Biochemist: The target is a GNAT family N-acetyltransferase from a Chloroflexota bacterium, possibly just one domain, and the design is a 66-residue minibinder.

Target: MIQRLEVRKTSAHELGEWAAMRAEMMLEIGLIGATEVDSFRTTVTNWLAEVGRDNGSQFIGLIGLVAGSPVATSGVTIYTSPPHPRYEGREAYLMSMFVRPAFRRQGIGTAILIASIKAAKIAGARNIWLLATDAGAPLYRRHGFESRSEYMALVANR

Starting design: DDYEIESVTPIDDNLVLVRVRYDTGDGNTYYHLYDSPDPDDLDSPDAKLLAHMRFDEDGNVIVDYL

Backbone model:
């Protein structure tokens, strides 16, 4: 039987599904524990509902479905910055790239990445960036992403 | 239908993404996904065409597994 993957923008009734996969991703990489999954999923769902009303930021959730079942997600955060000589001032941060384990190594990660890049371009972004895990880096390089010298981050107290 | 290969991108282990353009195409982007140990020989009996990937008219990505 032919099986079909569809990747599209997350609809309003799918916010909980998208949030569930973000919680699964955070659990897998160890940033939350099992007892935090439900509360974190609720937090993400509420945030997704709020971001749709905030014109100051743009967020595009993408969802991949097989036979109506969600199997993959990504997120595209669109923002503006001061003009840049090569890409003006509209940028996209790709994030929350996740494929449920049972569906990995079938090209789904590539499909969601291609969809994410297209969504970012349609939104007008000329600089598209992400934070790659070691496991994901070869995929991103093959789609034209280049490592930069250093990413440095500070988690501010309070 | 007849097509030309525009690019070949190994993406994971034996997964190979092939961007194609059909002779009778509408200018849309199309991909073939292969399971192949050699991205330079997709006509080999060891290469298996796994799926076709495309954008639909709404810009969604559709992957049809064979």
């Amino acid at each position: 039987m032919i099986q079909r993957l569809e990747v599209r923008k997350t609809s309003a009734h799918e916010l909980g599904e998208w949030a569930a996969m973000r919680a699964e991703m955070m659990l897998e990489i160890g940033l939350i524990g099992a007892t935090e999954v439900d509360s974190f999923r609720t937090t993400v769902t509420n945030w997704l509902a709020e971001v749709g009303r905030d014109n100051g930021s743009q967020f595009i959730g993408l969802i991949g479905l097989v036979a109506g079942s969600p199997v993959a997600t990504s997120g595209v955060t669109i923002y503006t910055s001061p003009p840049h000589p090569r890409y003006e001032g509209r940028e996209a941060y790709l994030m929350s790239m996740f494929v449920r384990p049972a569906f990995r190594r079938q090209g789904i990660g590539t499909a969601i990445l291609i969809a994410s890049i297209k969504a970012a371009k349609i939104a007008g972004a000329r600089n598209i960036w992400l934070l790659a895990t070691d496991a994901g880096a070869p995929l991103y390089r093959r789609h034209g992403f280049e490592s930069r010298s250093e990413y440095m981050a500070l988690v501010a107290n309070r | 239908d007849d097509y030309e290969i525009e690019s070949v991108t190994p993406i994971d282990d034996n997964l190979v993404l092939v961007r194609v353009r059909y002779d009778t195409g509408d200018g849309n982007t199309y991909y073939h996904l292969y399971d192949s140990p050699d991205p330079d020989d997709l006509d080999s009996p060891d290469a298996k065409l796994l799926a076709h990937m495309r954008f639909d008219e709404d810009g969604n990505v559709i992957v049809d597994y064979l």

How does it sit?

Structural biologist: All structures and binding outcomes here come from computation, not measurement. Binder Val61, Val63 and Tyr65 pair backbones with target Val7, Leu5 and Gln3, extending a sheet. The binder's face covers the target helix bearing Ala111, Ile114 and Lys118, while its first strand reaches Arg105 and Arg142. Residues numbered above 100 are always the target's, and replacements always the binder's. Each mutant is compared with the incumbent, the best design so far.

Biochemist: Asp12 forms a salt bridge with target Arg105. Does the p.Asp12Glu mutant lose affinity?

Structural biologist: No, it gains predicted affinity and becomes the incumbent. Glu12 keeps the charge but only grazes Arg105, so the contacts don't explain the gain.

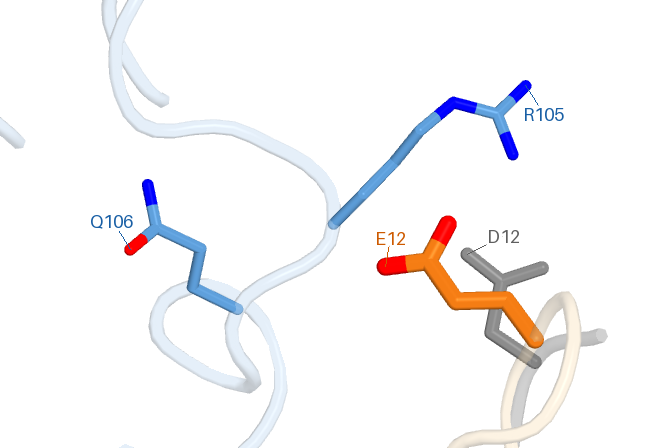
Position 12 with p.Asp12Glu near Arg105 and Gln106, the old side chain gray, the new orange and target residues blue. Only one of the repeated predictions is pictured each time, with dashes for its possible hydrogen bonds; the text goes by what most predictions agree on, which may be fewer bonds.

Biochemist: Val61 packs against target Val7 and Ala115, while Glu12, Leu17 and Leu33 only skim the target. Tell me if p.Glu12Pro, p.Leu17Ala, p.Leu33Gln and p.Val61Ile together compromise binding.

Structural biologist: Yes, predicted binding is severely compromised, and no reliable pose emerges. Proline may distort the first strand, and losing two leucines may loosen the sheet, but the causes can't be separated.

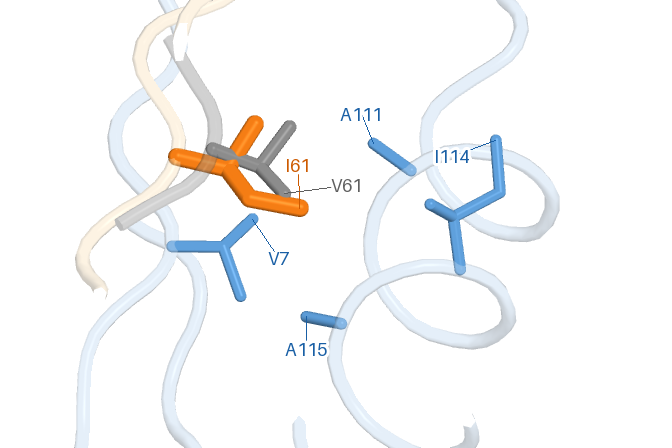
The p.Val61Ile site with target Val7, Ala111, Ile114 and Ala115.

Biochemist: Asp1 has no lasting target contact, and Phe55 rests on Ile114 and Lys118. Briefly: p.Asp1Ser with p.Phe55Lys, and binding?

Structural biologist: The pair improves it in the prediction, and both are kept. Ser1 stays clear, while Lys55 rests on the same two residues, presumably through its hydrocarbon stem. Binder Asp56 also no longer sits near the like-charged target Glu6, which may help, though neither replacement can claim the credit alone.

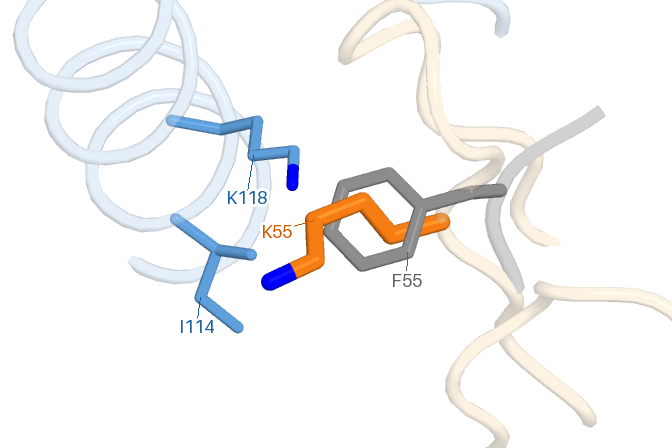
The p.Phe55Lys site with target Ile114 and Lys118.

Biochemist: Asp13 forms a salt bridge with Arg105, Leu15 lies against Gln106, and Glu57 and Asn60 make glancing contacts. Quick question: do p.Asp13Glu, p.Leu15Arg, p.Glu57Leu and p.Asn60Arg make it bind better?

Structural biologist: No, it is predicted to bind far worse. Arg60 gains a salt bridge with target Glu6, but the one to Arg105 gives way to a backbone hydrogen bond. Arg15 bonds to Arg105's backbone while bringing two positive charges together, a plausible penalty.

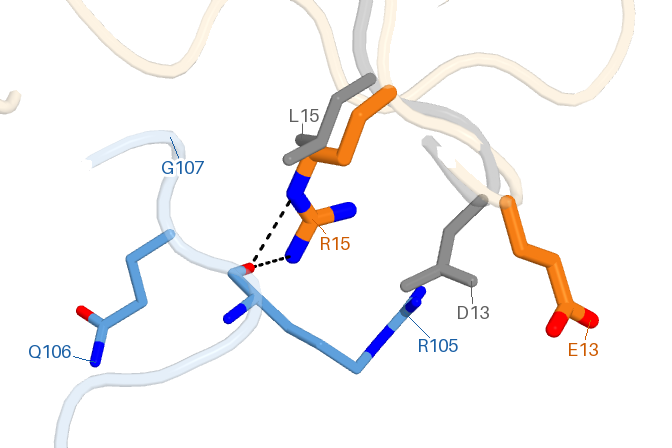
The p.Leu15Arg and p.Asp13Glu sites with target Arg105, Gln106 and Gly107.

Biochemist: Asn60 just brushes target Val7 and Arg8. Does p.Asn60Ser cost affinity?

Structural biologist: Yes, modelled affinity falls. Serine brushes the same residues, leaving no clear explanation at the interface. Asparagine may better suit the binder's local backbone shape.

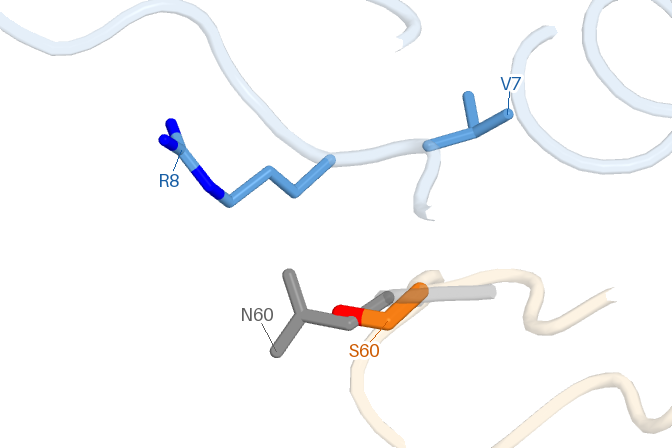
The p.Asn60Ser site with target Val7 and Arg8.

Biochemist: Lys55 lies on Ile114 and Lys118. Tell me if p.Lys55Leu compromises binding.

Structural biologist: It doesn't; it greatly strengthens predicted binding, and Leu55 joins the incumbent. The partners are unchanged. Leucine probably suits isoleucine and the stem of Lys118 while removing a positive charge beside that lysine.

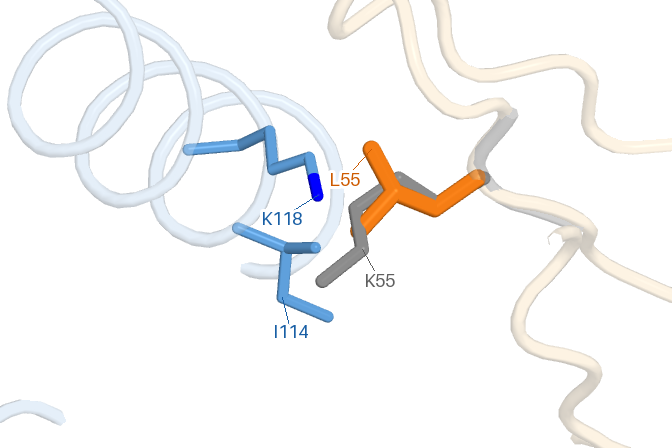
The p.Lys55Leu site with target Ile114 and Lys118.

Biochemist: Asp13 pairs with Arg105, Tyr31 packs against Ile114, and Asp56 and Glu57 graze Lys118. What do p.Asp13Glu, p.Tyr31Val, p.Asp56Tyr and p.Glu57Trp do to binding?

Structural biologist: They sharply impair it in the model. Glu13 and Val31 lose steady contact, binder Leu15 leaves Gln106, and the new aromatics merely graze the target. Binder Leu17 picks up Thr110, apparently too little to offset the lost salt bridge and packing.

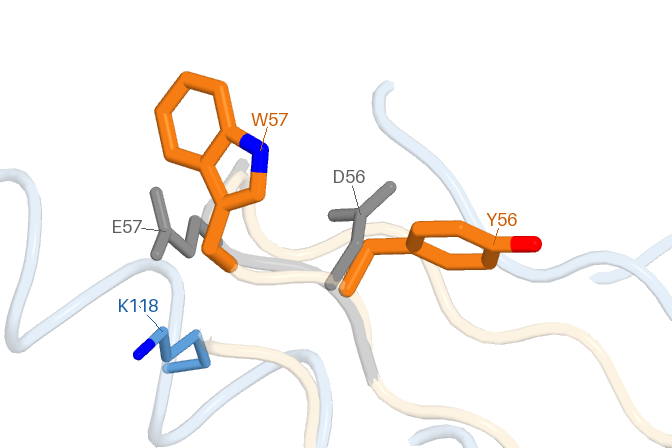
The p.Glu57Trp and p.Asp56Tyr sites with target Lys118.

Biochemist: Leu15 leans on Gln106, and Asp64 forms a salt bridge with target Arg4. Do p.Leu15Ser and p.Asp64Ser make it bind better?

Structural biologist: No, computed binding is much worse. Ser15 loses contact, and Ser64 only skims target Gln3. Serine likely lacks the reach for one job and the charge for the other, though their shares are unknown.

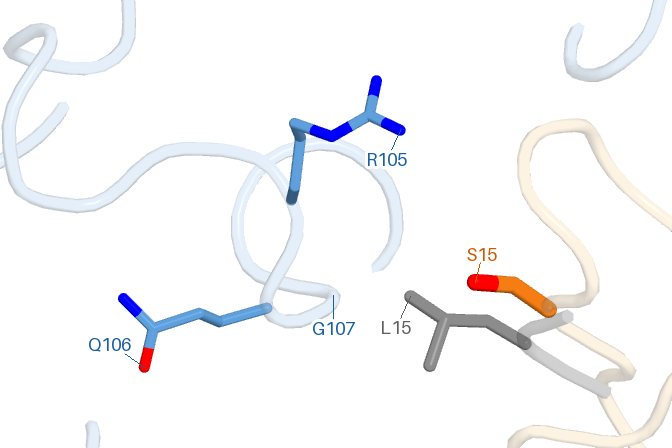
The p.Leu15Ser site with target Arg105, Gln106 and Gly107.

Biochemist: Pro10 packs against Arg142 and hydrogen-bonds to it through the backbone. Does the p.Pro10Ile mutant lose affinity?

Structural biologist: Yes, predicted affinity is lost. The hydrogen bond survives but the packing goes, suggesting that proline's rigid ring fits this arginine better.

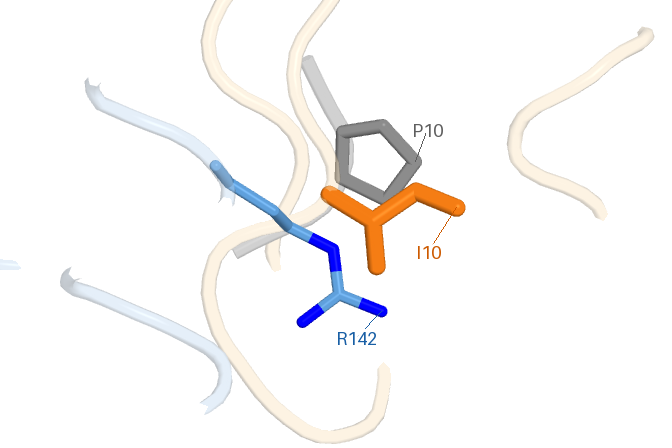
The p.Pro10Ile site with target Arg142.

Biochemist: Pro10 meets Arg142, Leu17 skims Thr110, and Val61 and Val63 pair with target Val7 and Leu5. Tell me if p.Pro10Glu, p.Leu17Lys, p.Val61Lys and p.Val63Ser compromise binding.

Structural biologist: Yes, drastically in the prediction, which settles on no dependable pose. Putting charged or polar groups at four nonpolar positions probably undermines the packing, including that around the paired strands.

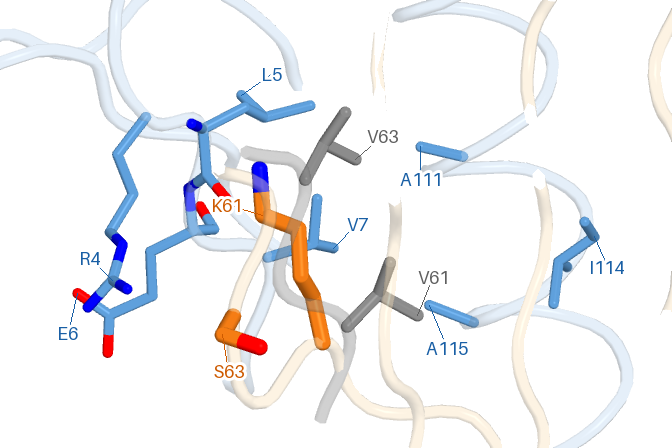
The p.Val61Lys and p.Val63Ser sites, overlaid on the earlier pose, near target Leu5, Val7, Ala111 and Ala115.

Biochemist: Asp13 pairs with Arg105, Leu15 meets Gln106, Leu17 skims Thr110, and Leu55 covers Ile114 and Lys118. Briefly: p.Asp13Leu, p.Leu15Ala, p.Leu17Met and p.Leu55Thr, and binding?

Structural biologist: They impair predicted binding greatly, and the pose shifts. Leu13 finds Ala135 and Thr55 hydrogen-bonds to Lys118, but Ala15 and Met17 hold nothing steadily. The first strand loses its packing on Arg142 and Thr110, so the new contacts seem a poor trade.

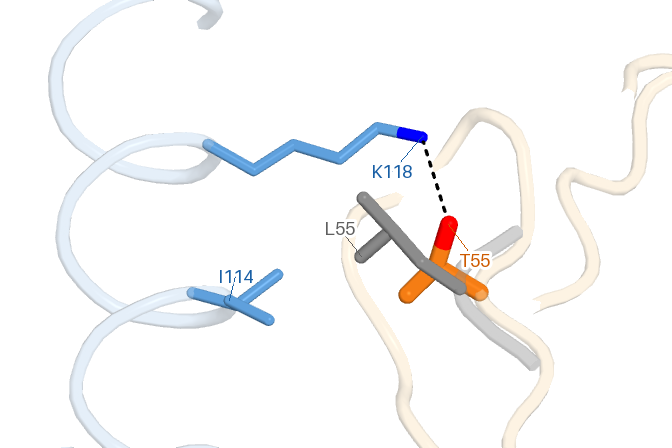
The p.Leu55Thr site with target Ile114 and Lys118.

Biochemist: Gly25, Leu50 and His52 have no steady target contact, while Val61 packs against target Val7 and Ala115. Do p.Gly25Asp, p.Leu50Val, p.His52Lys and p.Val61Met make it bind better?

Structural biologist: Yes, predicted binding goes up, and all four carry forward. Only Met61 contacts the target, keeping its backbone bond and packing with Val7 while reaching Ala111 and Ile114 instead of Ala115. Binder Leu55 leaves Ile114. Flexible methionine may fill the space between strand and helix better, but its contribution isn't isolated.

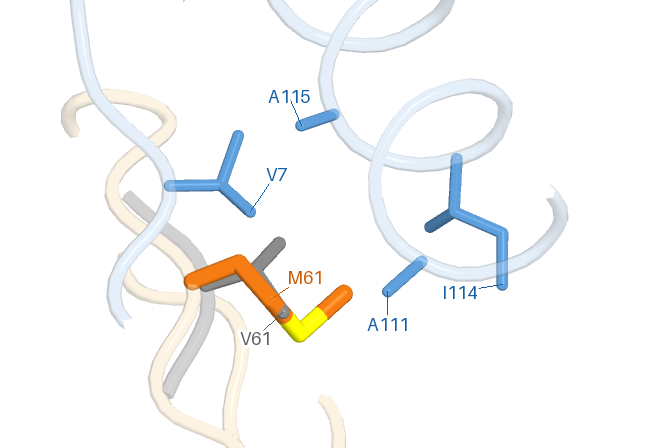
The p.Val61Met site with target Val7, Ala111, Ile114 and Ala115.

Biochemist: Met61 now lies among target Val7, Ala111 and Ile114. Does p.Met61Lys cost affinity?

Structural biologist: Yes, expected affinity collapses, and no pose is convincing. Lysine is similarly long and flexible, so the likely problem is burying its charge in a hydrophobic patch.

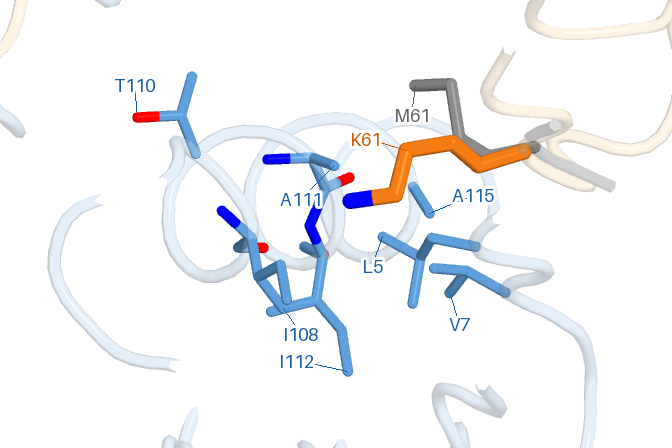
The p.Met61Lys site, overlaid on the earlier pose, near target Leu5, Val7, Ala111 and Ala115.

Biochemist: Leu55 rests on Lys118, and Ile62 spans target Arg4 and Glu6. Tell me if p.Leu55His with p.Ile62Leu compromises binding.

Structural biologist: Yes, heavily in the model. His55 still meets Lys118, but Leu62 keeps only Glu6, and binder Met61 loses Ala111. Histidine's polarity or leucine's weaker preference for strands could be responsible.

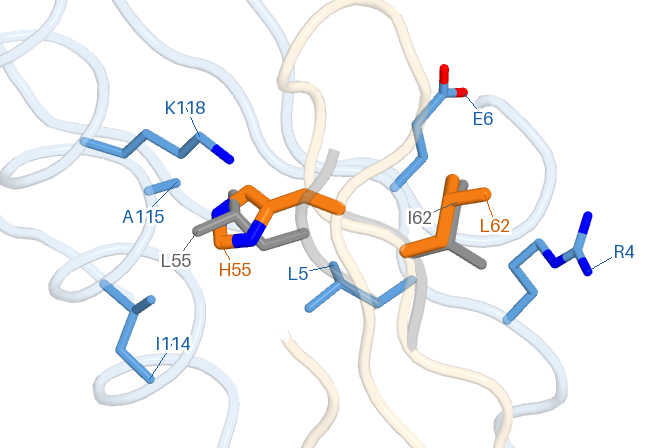
The p.Ile62Leu and p.Leu55His sites with target Arg4, Glu6, Ile114 and Lys118.

Biochemist: Ile11 nestles against Thr110 and Leu139, its backbone bonded to Arg142. What does p.Ile11Asp do to binding?

Structural biologist: It impairs predicted binding. The pose shifts, and Asp11 swaps those contacts for a salt bridge with Arg105. An exposed ion pair apparently can't repay the lost hydrophobic anchor.

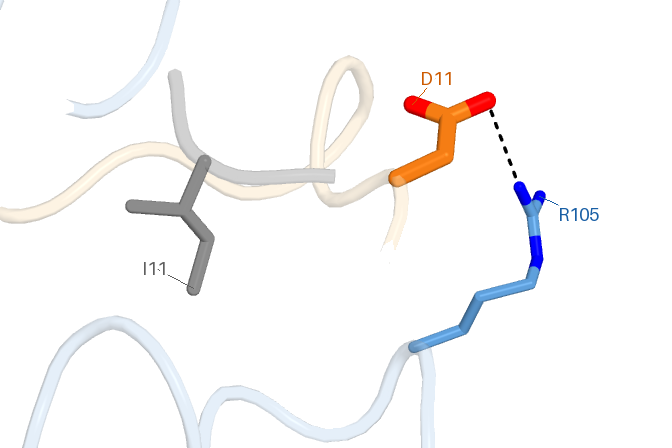
The p.Ile11Asp site with target Arg105, the old binder overlaid on the new pose.

Biochemist: Leu15 still lies against Gln106. Quick question: does p.Leu15Val make it bind better?

Structural biologist: No, it is modelled to bind worse. Val15 loses contact, and binder Asp13 loses its salt bridge to Arg105. Leucine's extra reach may steady this whole corner.

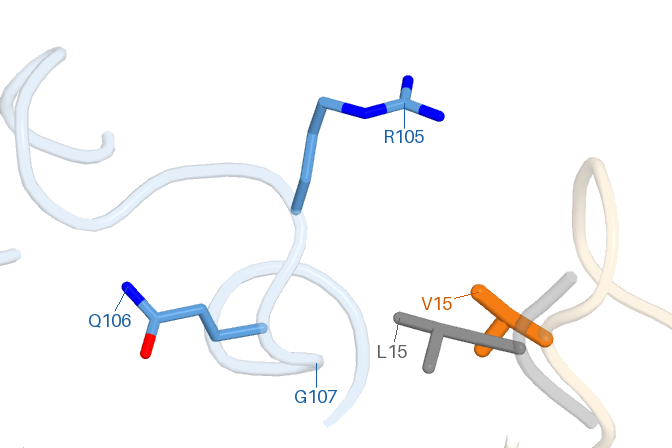
The p.Leu15Val site with target Arg105, Gln106 and Gly107.

Biochemist: Glu12 grazes the Arg105 loop, and Ile62 packs against target Arg4 and Glu6. Does a mutant with p.Glu12Ala and p.Ile62Tyr lose affinity?

Structural biologist: Yes, a great deal in the prediction. Ala12 loses touch, and Tyr62, like leucine earlier, keeps only Glu6. Isoleucine's shape may matter for covering Arg4, but both substitutes came with another replacement.

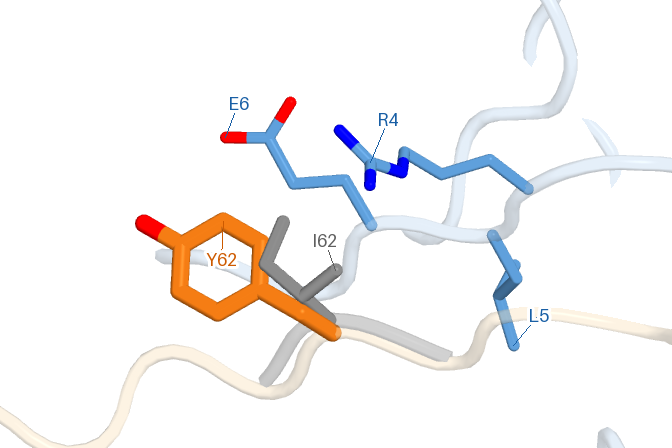
The p.Ile62Tyr site with target Arg4, Leu5 and Glu6.

Biochemist: Glu12 skims that same loop, and Leu55 rests on Lys118. Tell me if p.Glu12Asp with p.Leu55Arg compromises binding.

Structural biologist: Yes, predicted binding is badly compromised. Asp12 has no steady contact, Arg55 puts positive charge against Lys118, and binder Met53 loses Ala111. The pair undoes two earlier gains, glutamate at 12 and an uncharged residue at 55, so both probably contribute.

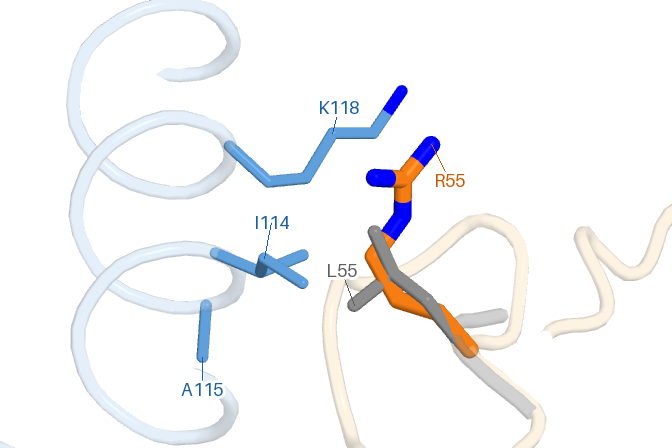
The p.Leu55Arg site with target Ile114, Ala115 and Lys118.

Biochemist: Which design comes out best?

Structural biologist: The incumbent carrying p.Asp1Ser, p.Asp12Glu, p.Gly25Asp, p.Leu50Val, p.His52Lys, p.Phe55Leu and p.Val61Met. It is predicted to bind far better than the start, with a confidently modelled interface.

Final design: SDYEIESVTPIEDNLVLVRVRYDTDDGNTYYHLYDSPDPDDLDSPDAKLVAKMRLDEDGNMIVDYL

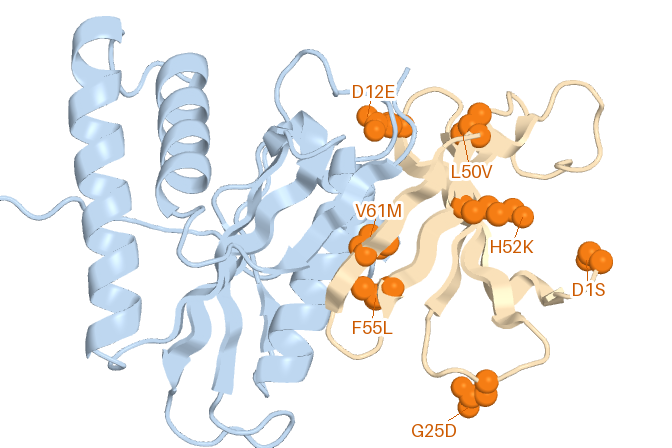
The whole final complex, target pale blue and binder pale orange, with side chains differing from the start as orange spheres.

Biochemist: So what does this target want from a binder?

Structural biologist: The predictions favor an edge strand pairing through binder positions 61, 63 and 65 with target Val7, Leu5 and Gln3. Position 61 needs a nonpolar side chain, with methionine in the best design. Ile62 and Asp64 engage target Arg4, while binder Tyr31 and Met53 cover the helix and Leu55 rests on Lys118.

At the other end, they favor binder Pro10 against Arg142, hydrophobic Ile11 against Thr110 and Leu139, and Leu15 reaching Gln106, with glutamate at 12 and Asp13 pairing with Arg105. They also prefer asparagine to serine at 60.

They argue against burying charge at 61, placing positive charge beside Lys118 or Arg105, shortening Leu15, and trading hydrophobic packing for a new salt bridge.